# An antibody Fv against the heat-stable 19 kDa antigen of Coccidioides immitis

A lone phenylalanine, set on a strand among threonines and lysines, marked the site addressed on the heat-stable 19 kDa antigen of Coccidioides immitis. All structures and binding outcomes here were predictions, untested by experiment.

Target, possibly one domain of the protein: TPLASTTDLSYDTHYDDPSLALSGVTCSDGDNGMITKGYNTAGEIPNYPHVGGAFTVETWNSPNCGKCYKVTYNAKTIFLTAIDHSNSGFNIAKKSMDVLTNGRAEELGRIKVTYEEVASSLCGLK

Starting design: VH: EVQLVQSGAEVKKPGESLKISCKGSGYTFDEDVFGWVRQMPGKGLEWMGLINLDESDTEYSPSFQGQVTISADKSITTAYLQWSSLKASDTAMYYCARYDVGDTQSFASWGQGTLVTVSS VL: DIVMTQTPLSSPVTLGQPASISCRSSQSLALGPNLFLLSWLQQRPGQPPRLLIYEASKRASGVPDRFSGSGAGTDFTLKISRVEAEDVGVYYCMQTLEYPFTFGGGTKVEIK

Here is the predicted structure of the unmutated complex.
């Protein structure tokens, strides 16, 4: 049984705009991009607002684009869709971090989470 | 094997303080989130709150916020529940339970319970 | 707060016959597609609660096959296919989707 990994998680409010054009994020087009998968704005992603940047998405067209992560803080879990690059850990919609933190995203700013890659169907993707 | 061992039964008077404990042992406590559950005599289960030992962060049920203090000593894998001033209505069985956040189970492990009796 | 409603309150059952317990939540318990944060606990007389079912339908380790869980959204069921003497006790559903975590009121299973 694989052990859960830990990393940092923070928020960026630009992911909170459901009209955020995916042409402007790292996972834009290309074989692995979100536009190629049929999504043009952040709000079209099935589990929006649980979207953001992941440290695993190193560059445009990364094979990790669109991967689903089970992310846990305390006794709360979200399924996060990776759509963008992050230099460190996860950087996600504030609304999504508020789910993990019971409304304390702004107070906490940055937290340590456990995470695991899971099947993309858990994020609602095909 | 995972075990949660709670401190022994307590008989107290109103106004006295009390701190009860729950010590975990076994492999599954590496990501230790402990919850406390109250069961009043002849009644159902009530979630009181939890503590994340790794982050020293707590969540309280609104019904218990300000009524009890949840704390921990992660060096000995022990969670605590304490009252500064007990009331007769605090008479109940108190269970600790460990959340298994890694494999999606919530209350997989339970302590044996600590009976707290508060009477004049 | 998510309100959890169990029916029936009491379920007297003849040994070897099935029992069925319903739990309804005031809002969806879905964390994701086909994933519901609903657990079933058993409390035998004088004992602590014991996890039977998690994620609505998965049996916890050491739980006999006669226990099964089903349901989705807001409507969940625990079934005991053939009740045995050791199944006497109170059964609780519980949600862990949102704080505060909440329990149903319990269903007492007893032998008639």

HC and LC denote the binder's heavy and light chains, each numbered sequentially.

In the starting model, LC Leu31 and Leu35 lay against that phenylalanine, target Phe79. Both chains gathered around the target's Asn74–Ala75 turn, while HC Asp57 and Glu59 formed salt bridges with target Arg104.

## Trial 1: LC P33L

With LC P33L in CDR-L1, the modelled interaction got far weaker than at the start. The proline had rested against target Leu122, but the variant could not be placed confidently, leaving no new contacts to compare. Proline restricts the backbone, so the loop may have depended on its shape.

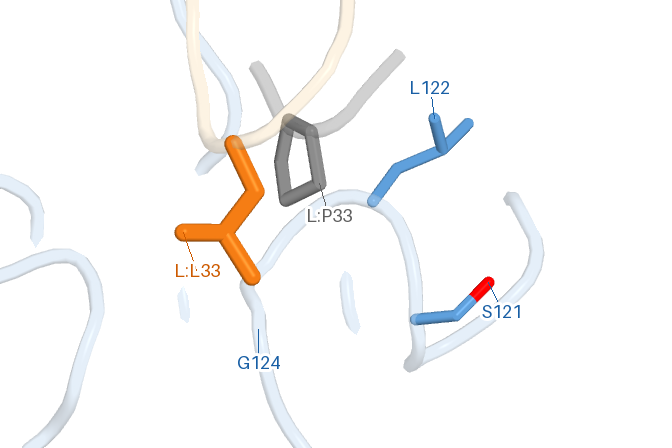
LC P33L, with the old side chain in gray, the new in orange, and target Ser121, Leu122 and Gly124 in blue. Each close-up shows one of several predicted models, with close polar atoms joined by dashes; a bond that most other predictions lack is treated as absent in the text.

## Trial 2: LC P33T

LC P33T probably weakened the modelled interaction. Threonine traded the contact with target Leu122 for a hydrogen bond to the backbone of target Ser121. HC Asp30 and Val101 gained contacts, but LC Leu35 left target Phe79, again suggesting that proline helped to position CDR-L1.

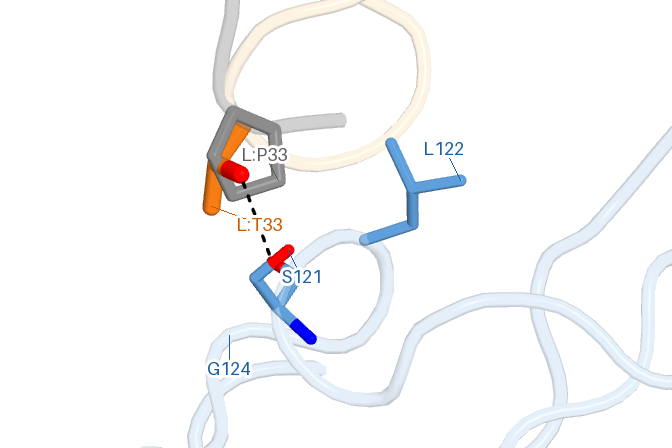
LC P33T beside target Ser121, Leu122 and Gly124.

## Trial 3: HC G102P

The design with HC G102P was expected to be a stronger binder and became the current lead. Glycine had grazed target Lys70, and proline only brushed target Lys70 and Glu116, so contacts explained little. Replacing a flexible glycine may have steadied CDR-H3 in a suitable conformation.

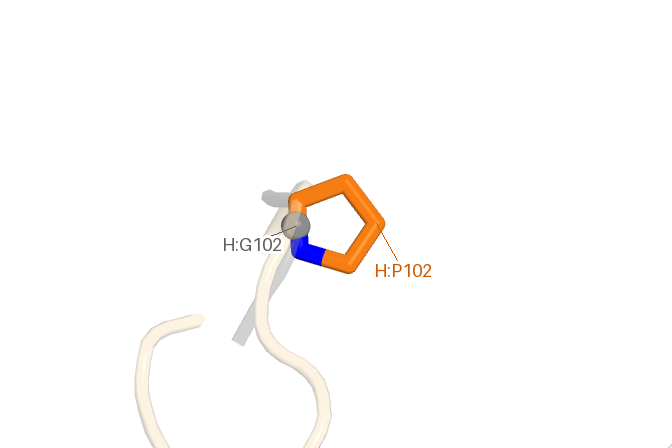
HC G102P, with no target residue close enough to draw.

## Trial 4: HC T58E

HC T58E left the modelled interaction about the same and was not kept. Either side chain at this CDR-H2 position only skimmed target Arg104, and the added acid formed no salt bridge. New contacts from HC Pro102 and Gln105 brought no evident benefit.

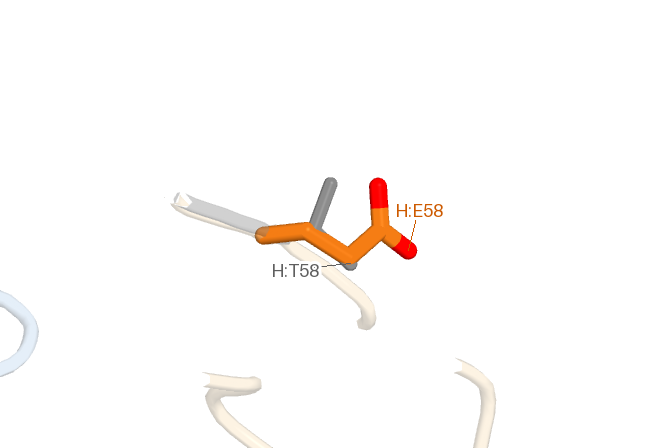
HC T58E, with no target residue within drawing range.

## Trial 5: LC F101L

After LC F101L, predicted binding was essentially unchanged. The CDR-L3 phenylalanine had sat against target Ala75, which leucine scarcely reached, while HC Thr28 and Asp30 gained contacts near the target's N-terminus. The ring seemed dispensable, although the current lead retained it.

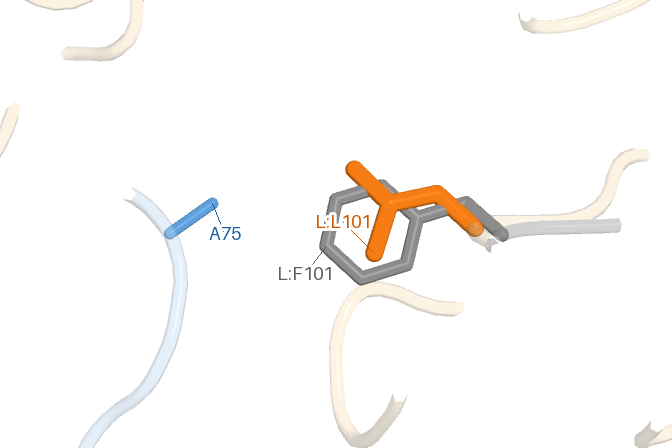
LC F101L beside target Ala75.

## Trial 6: LC Y99E

The LC Y99E variant was expected to be a weaker binder. This CDR-L3 tyrosine had hydrogen-bonded to the backbone of target Ala75 and lain across target Ala75, Lys76 and Asn102. Glutamate made only glancing contacts, and HC Val33 and Glu59 lost their hold on target Asn74 and Asn102, respectively. A shorter, charged side chain apparently could not replace the ring and hydroxyl, even near a lysine.

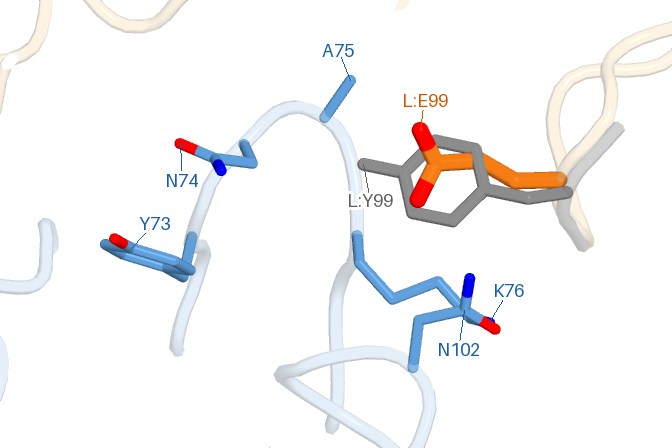
LC Y99E with target Tyr73, Asn74, Ala75, Lys76 and Asn102.

## Trial 7: LC L31I

The modelled interaction got far weaker with LC L31I. Isoleucine still met target Thr77 and Phe79, but the backbone hydrogen bond from LC Leu97 to target Lys76 disappeared, and HC contacts around target Thr72 to Asn74 were rearranged. Branching closer to the backbone may have shifted CDR-L1 and altered how the whole Fv sat.

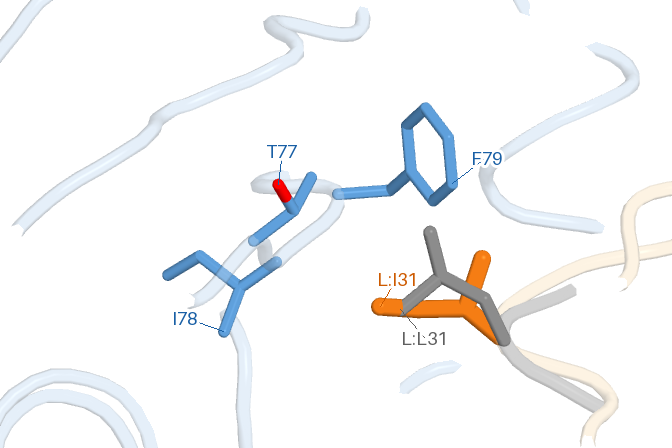
LC L31I with target Thr77, Ile78 and Phe79.

## Trial 8: HC Y99F

HC Y99F made no clear difference to predicted binding and was set aside. Both rings leaned on target Ala75 from CDR-H3, suggesting that this tyrosine's hydroxyl contributed little.

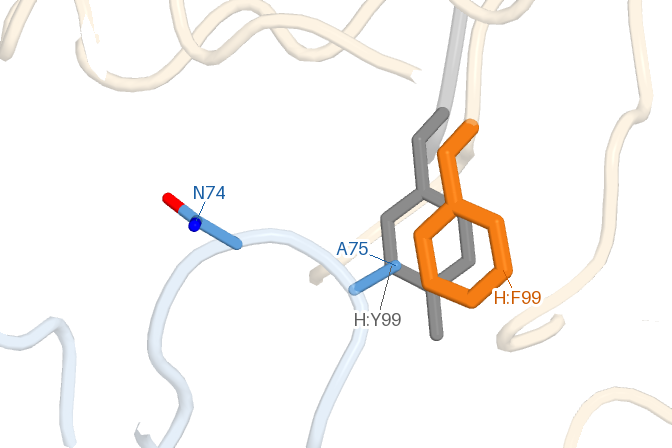
HC Y99F beside target Asn74 and Ala75.

## Trial 9: LC Y99N

LC Y99N weakened the modelled interaction. Asparagine kept contact with target Asn102 but gave up target Ala75 and Lys76, including the backbone hydrogen bond. As with glutamate, HC Val33 lost target Asn74. Polarity alone seemed insufficient without tyrosine's reach and flat surface.

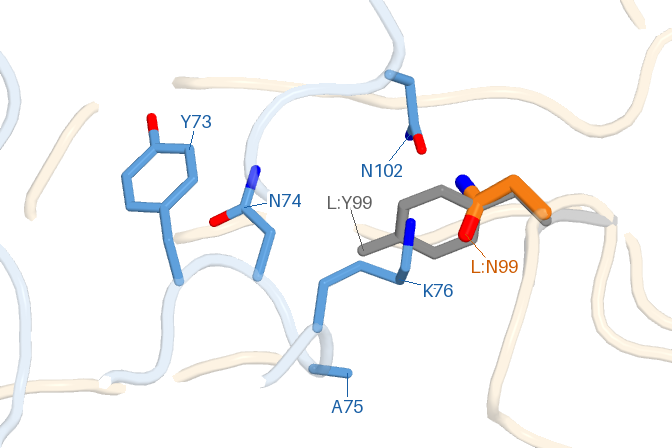
LC Y99N with target Tyr73, Asn74, Ala75, Lys76 and Asn102.

## Trial 10: LC G32A

With LC G32A, the modelled interaction got slightly stronger, and the swap joined HC G102P in the current lead. Glycine had hardly reached target Phe79, whereas alanine settled against it, plausibly because a methyl group suits a nonpolar ring. LC Pro33 lost its contact with target Leu122, which may have limited the gain.

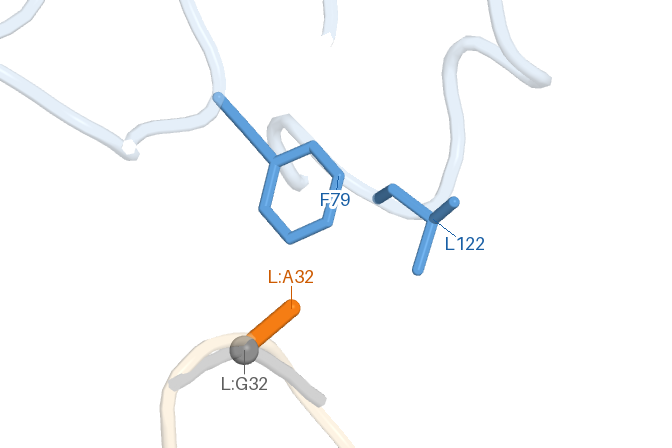
LC G32A with target Phe79 and Leu122.

## Trial 11: LC F101I

The LC F101I variant was expected to bind about as well as the current lead and was not adopted. Isoleucine lost target Ala75 and found no stable partner, while CDR-H1 contacts shifted. Like leucine before it, it suggested that the phenylalanine's contact mattered little.

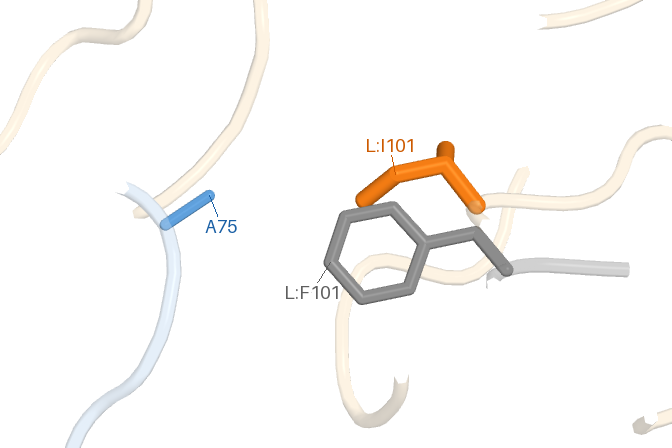
LC F101I beside target Ala75.

## Trial 12: HC D30T

Predicted binding held steady with HC D30T, and the current lead stood. The CDR-H1 aspartate had only brushed target Leu3, and threonine made no lasting contact, so there was probably little to lose.

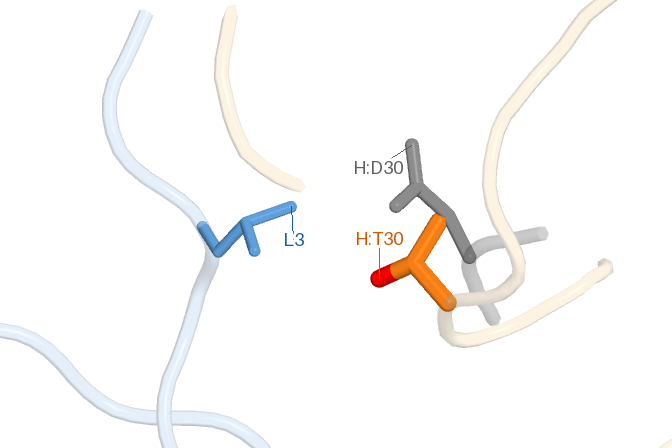
HC D30T near target Leu3.

## Trial 13: LC L31M

LC L31M was expected to give a weaker binder. Methionine preserved the contacts with target Thr77 and Phe79 and added target Ile78, so lost contacts could not explain the result. Taken with isoleucine, it suggested that this spot favored leucine's particular shape over hydrophobic bulk in general.

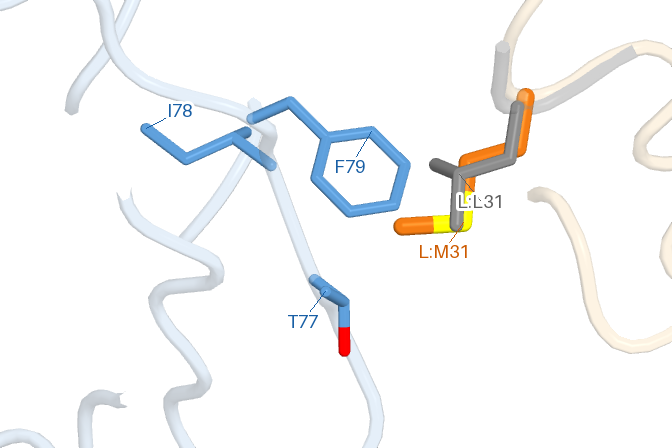
LC L31M with target Thr77, Ile78 and Phe79.

## Trial 14: LC A30L

The modelled interaction got stronger with LC A30L, which was carried into the current lead. Neither alanine nor leucine touched the target consistently. However, LC Pro33 regained target Leu122 and HC Val101 reached target Thr114, so the larger side chain may have acted indirectly by supporting CDR-L1.

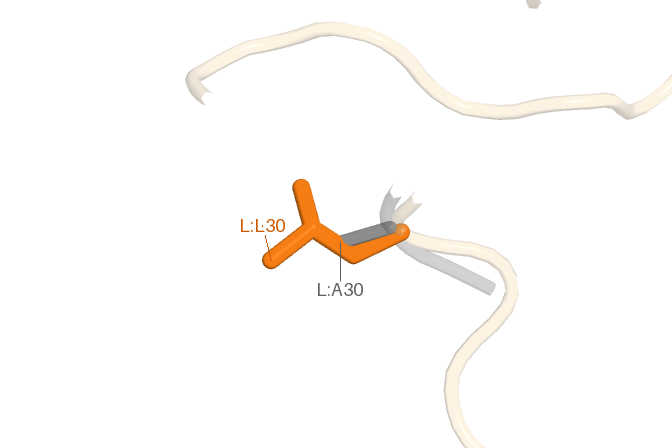
LC A30L, with no target residue near enough to show.

## Trial 15: HC T28V

HC T28V left predicted binding much as it was and was dropped. Valine kept threonine's contact with target Leu3 and added target Thr1, while HC Glu31 moved from target Thr114 to Ala4. HC Val101 and Gln105 also lost contacts, so gains and losses may have cancelled.

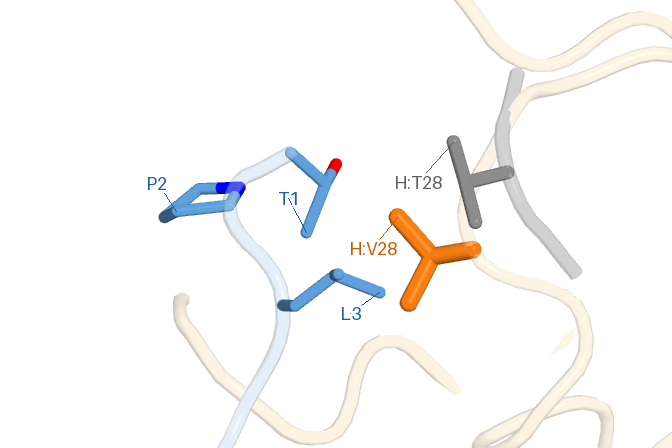
HC T28V with target Thr1, Pro2 and Leu3.

## Trial 16: HC T28L

With HC T28L, the modelled interaction was comparable to that of the current lead, which stayed in place. Leucine lay against target Leu3 as threonine had. Neither hydrophobic swap suggested any reward for more nonpolar surface by the target's N-terminus.

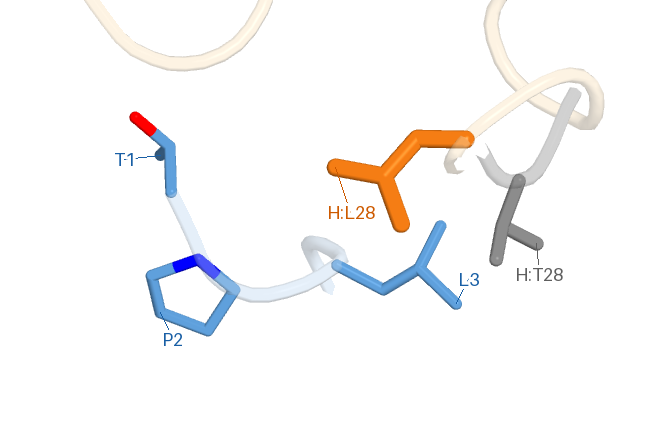
HC T28L with target Thr1, Pro2 and Leu3.

## Trial 17: HC E55W

HC E55W produced no appreciable change in predicted binding and was not retained. The CDR-H2 glutamate had skirted target Tyr73 and Lys112, whereas tryptophan rested against that lysine. An indole can suit lysine's long side chain, but losses elsewhere, including LC Ala32's contact with target Leu122, may have offset any benefit.

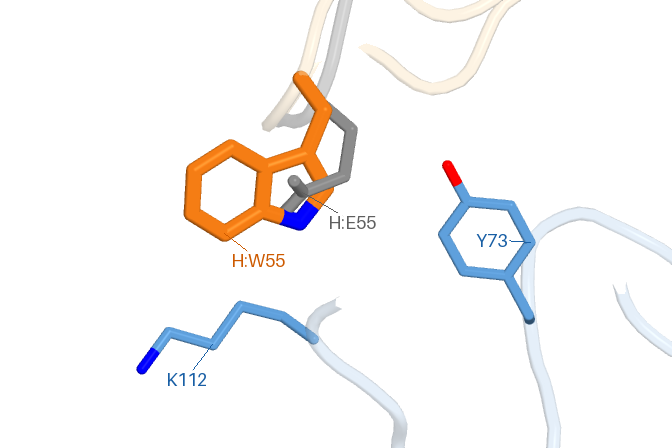
HC E55W with target Tyr73 and Lys112.

## The final design

The best design combined HC G102P with LC A30L/G32A. Its interface was predicted confidently, and it was expected to be a far stronger binder than the starting design.

Final design: VH: EVQLVQSGAEVKKPGESLKISCKGSGYTFDEDVFGWVRQMPGKGLEWMGLINLDESDTEYSPSFQGQVTISADKSITTAYLQWSSLKASDTAMYYCARYDVPDTQSFASWGQGTLVTVSS VL: DIVMTQTPLSSPVTLGQPASISCRSSQSLLLAPNLFLLSWLQQRPGQPPRLLIYEASKRASGVPDRFSGSGAGTDFTLKISRVEAEDVGVYYCMQTLEYPFTFGGGTKVEIK

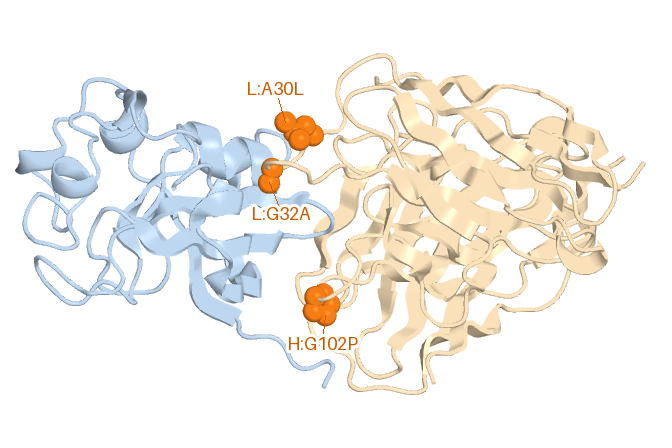
The final complex, with the target pale blue, the binder pale orange, and side chains that differ from the start as orange spheres.

## What this target wanted

Around target Thr77, Phe79 and Leu122, the predictions favored a precisely shaped, nonpolar CDR-L1, with LC Leu31, a small Ala32 and a rigid Pro33. At target Ala75, Lys76 and Asn102, they favored LC Tyr99, which offered both a ring and a hydrogen bond donor. They also preferred HC Pro102 and LC Leu30, which had little or no target contact and probably helped through loop shape.

A polar network completed the interface, with HC Asn52 and Asp57 hydrogen-bonding to target Asn74 and the acidic HC Asp57 and Glu59 pairing with target Arg104. These positions were never swapped, so their requirements remained untested.

The swaps tried at HC 28, 30, 55, 58 and 99 and at LC 101 were tolerated without predicted gain. The predictions argued against shorter polar side chains at LC 99, against losing the proline at LC 33, and against even conservative replacements for LC Leu31.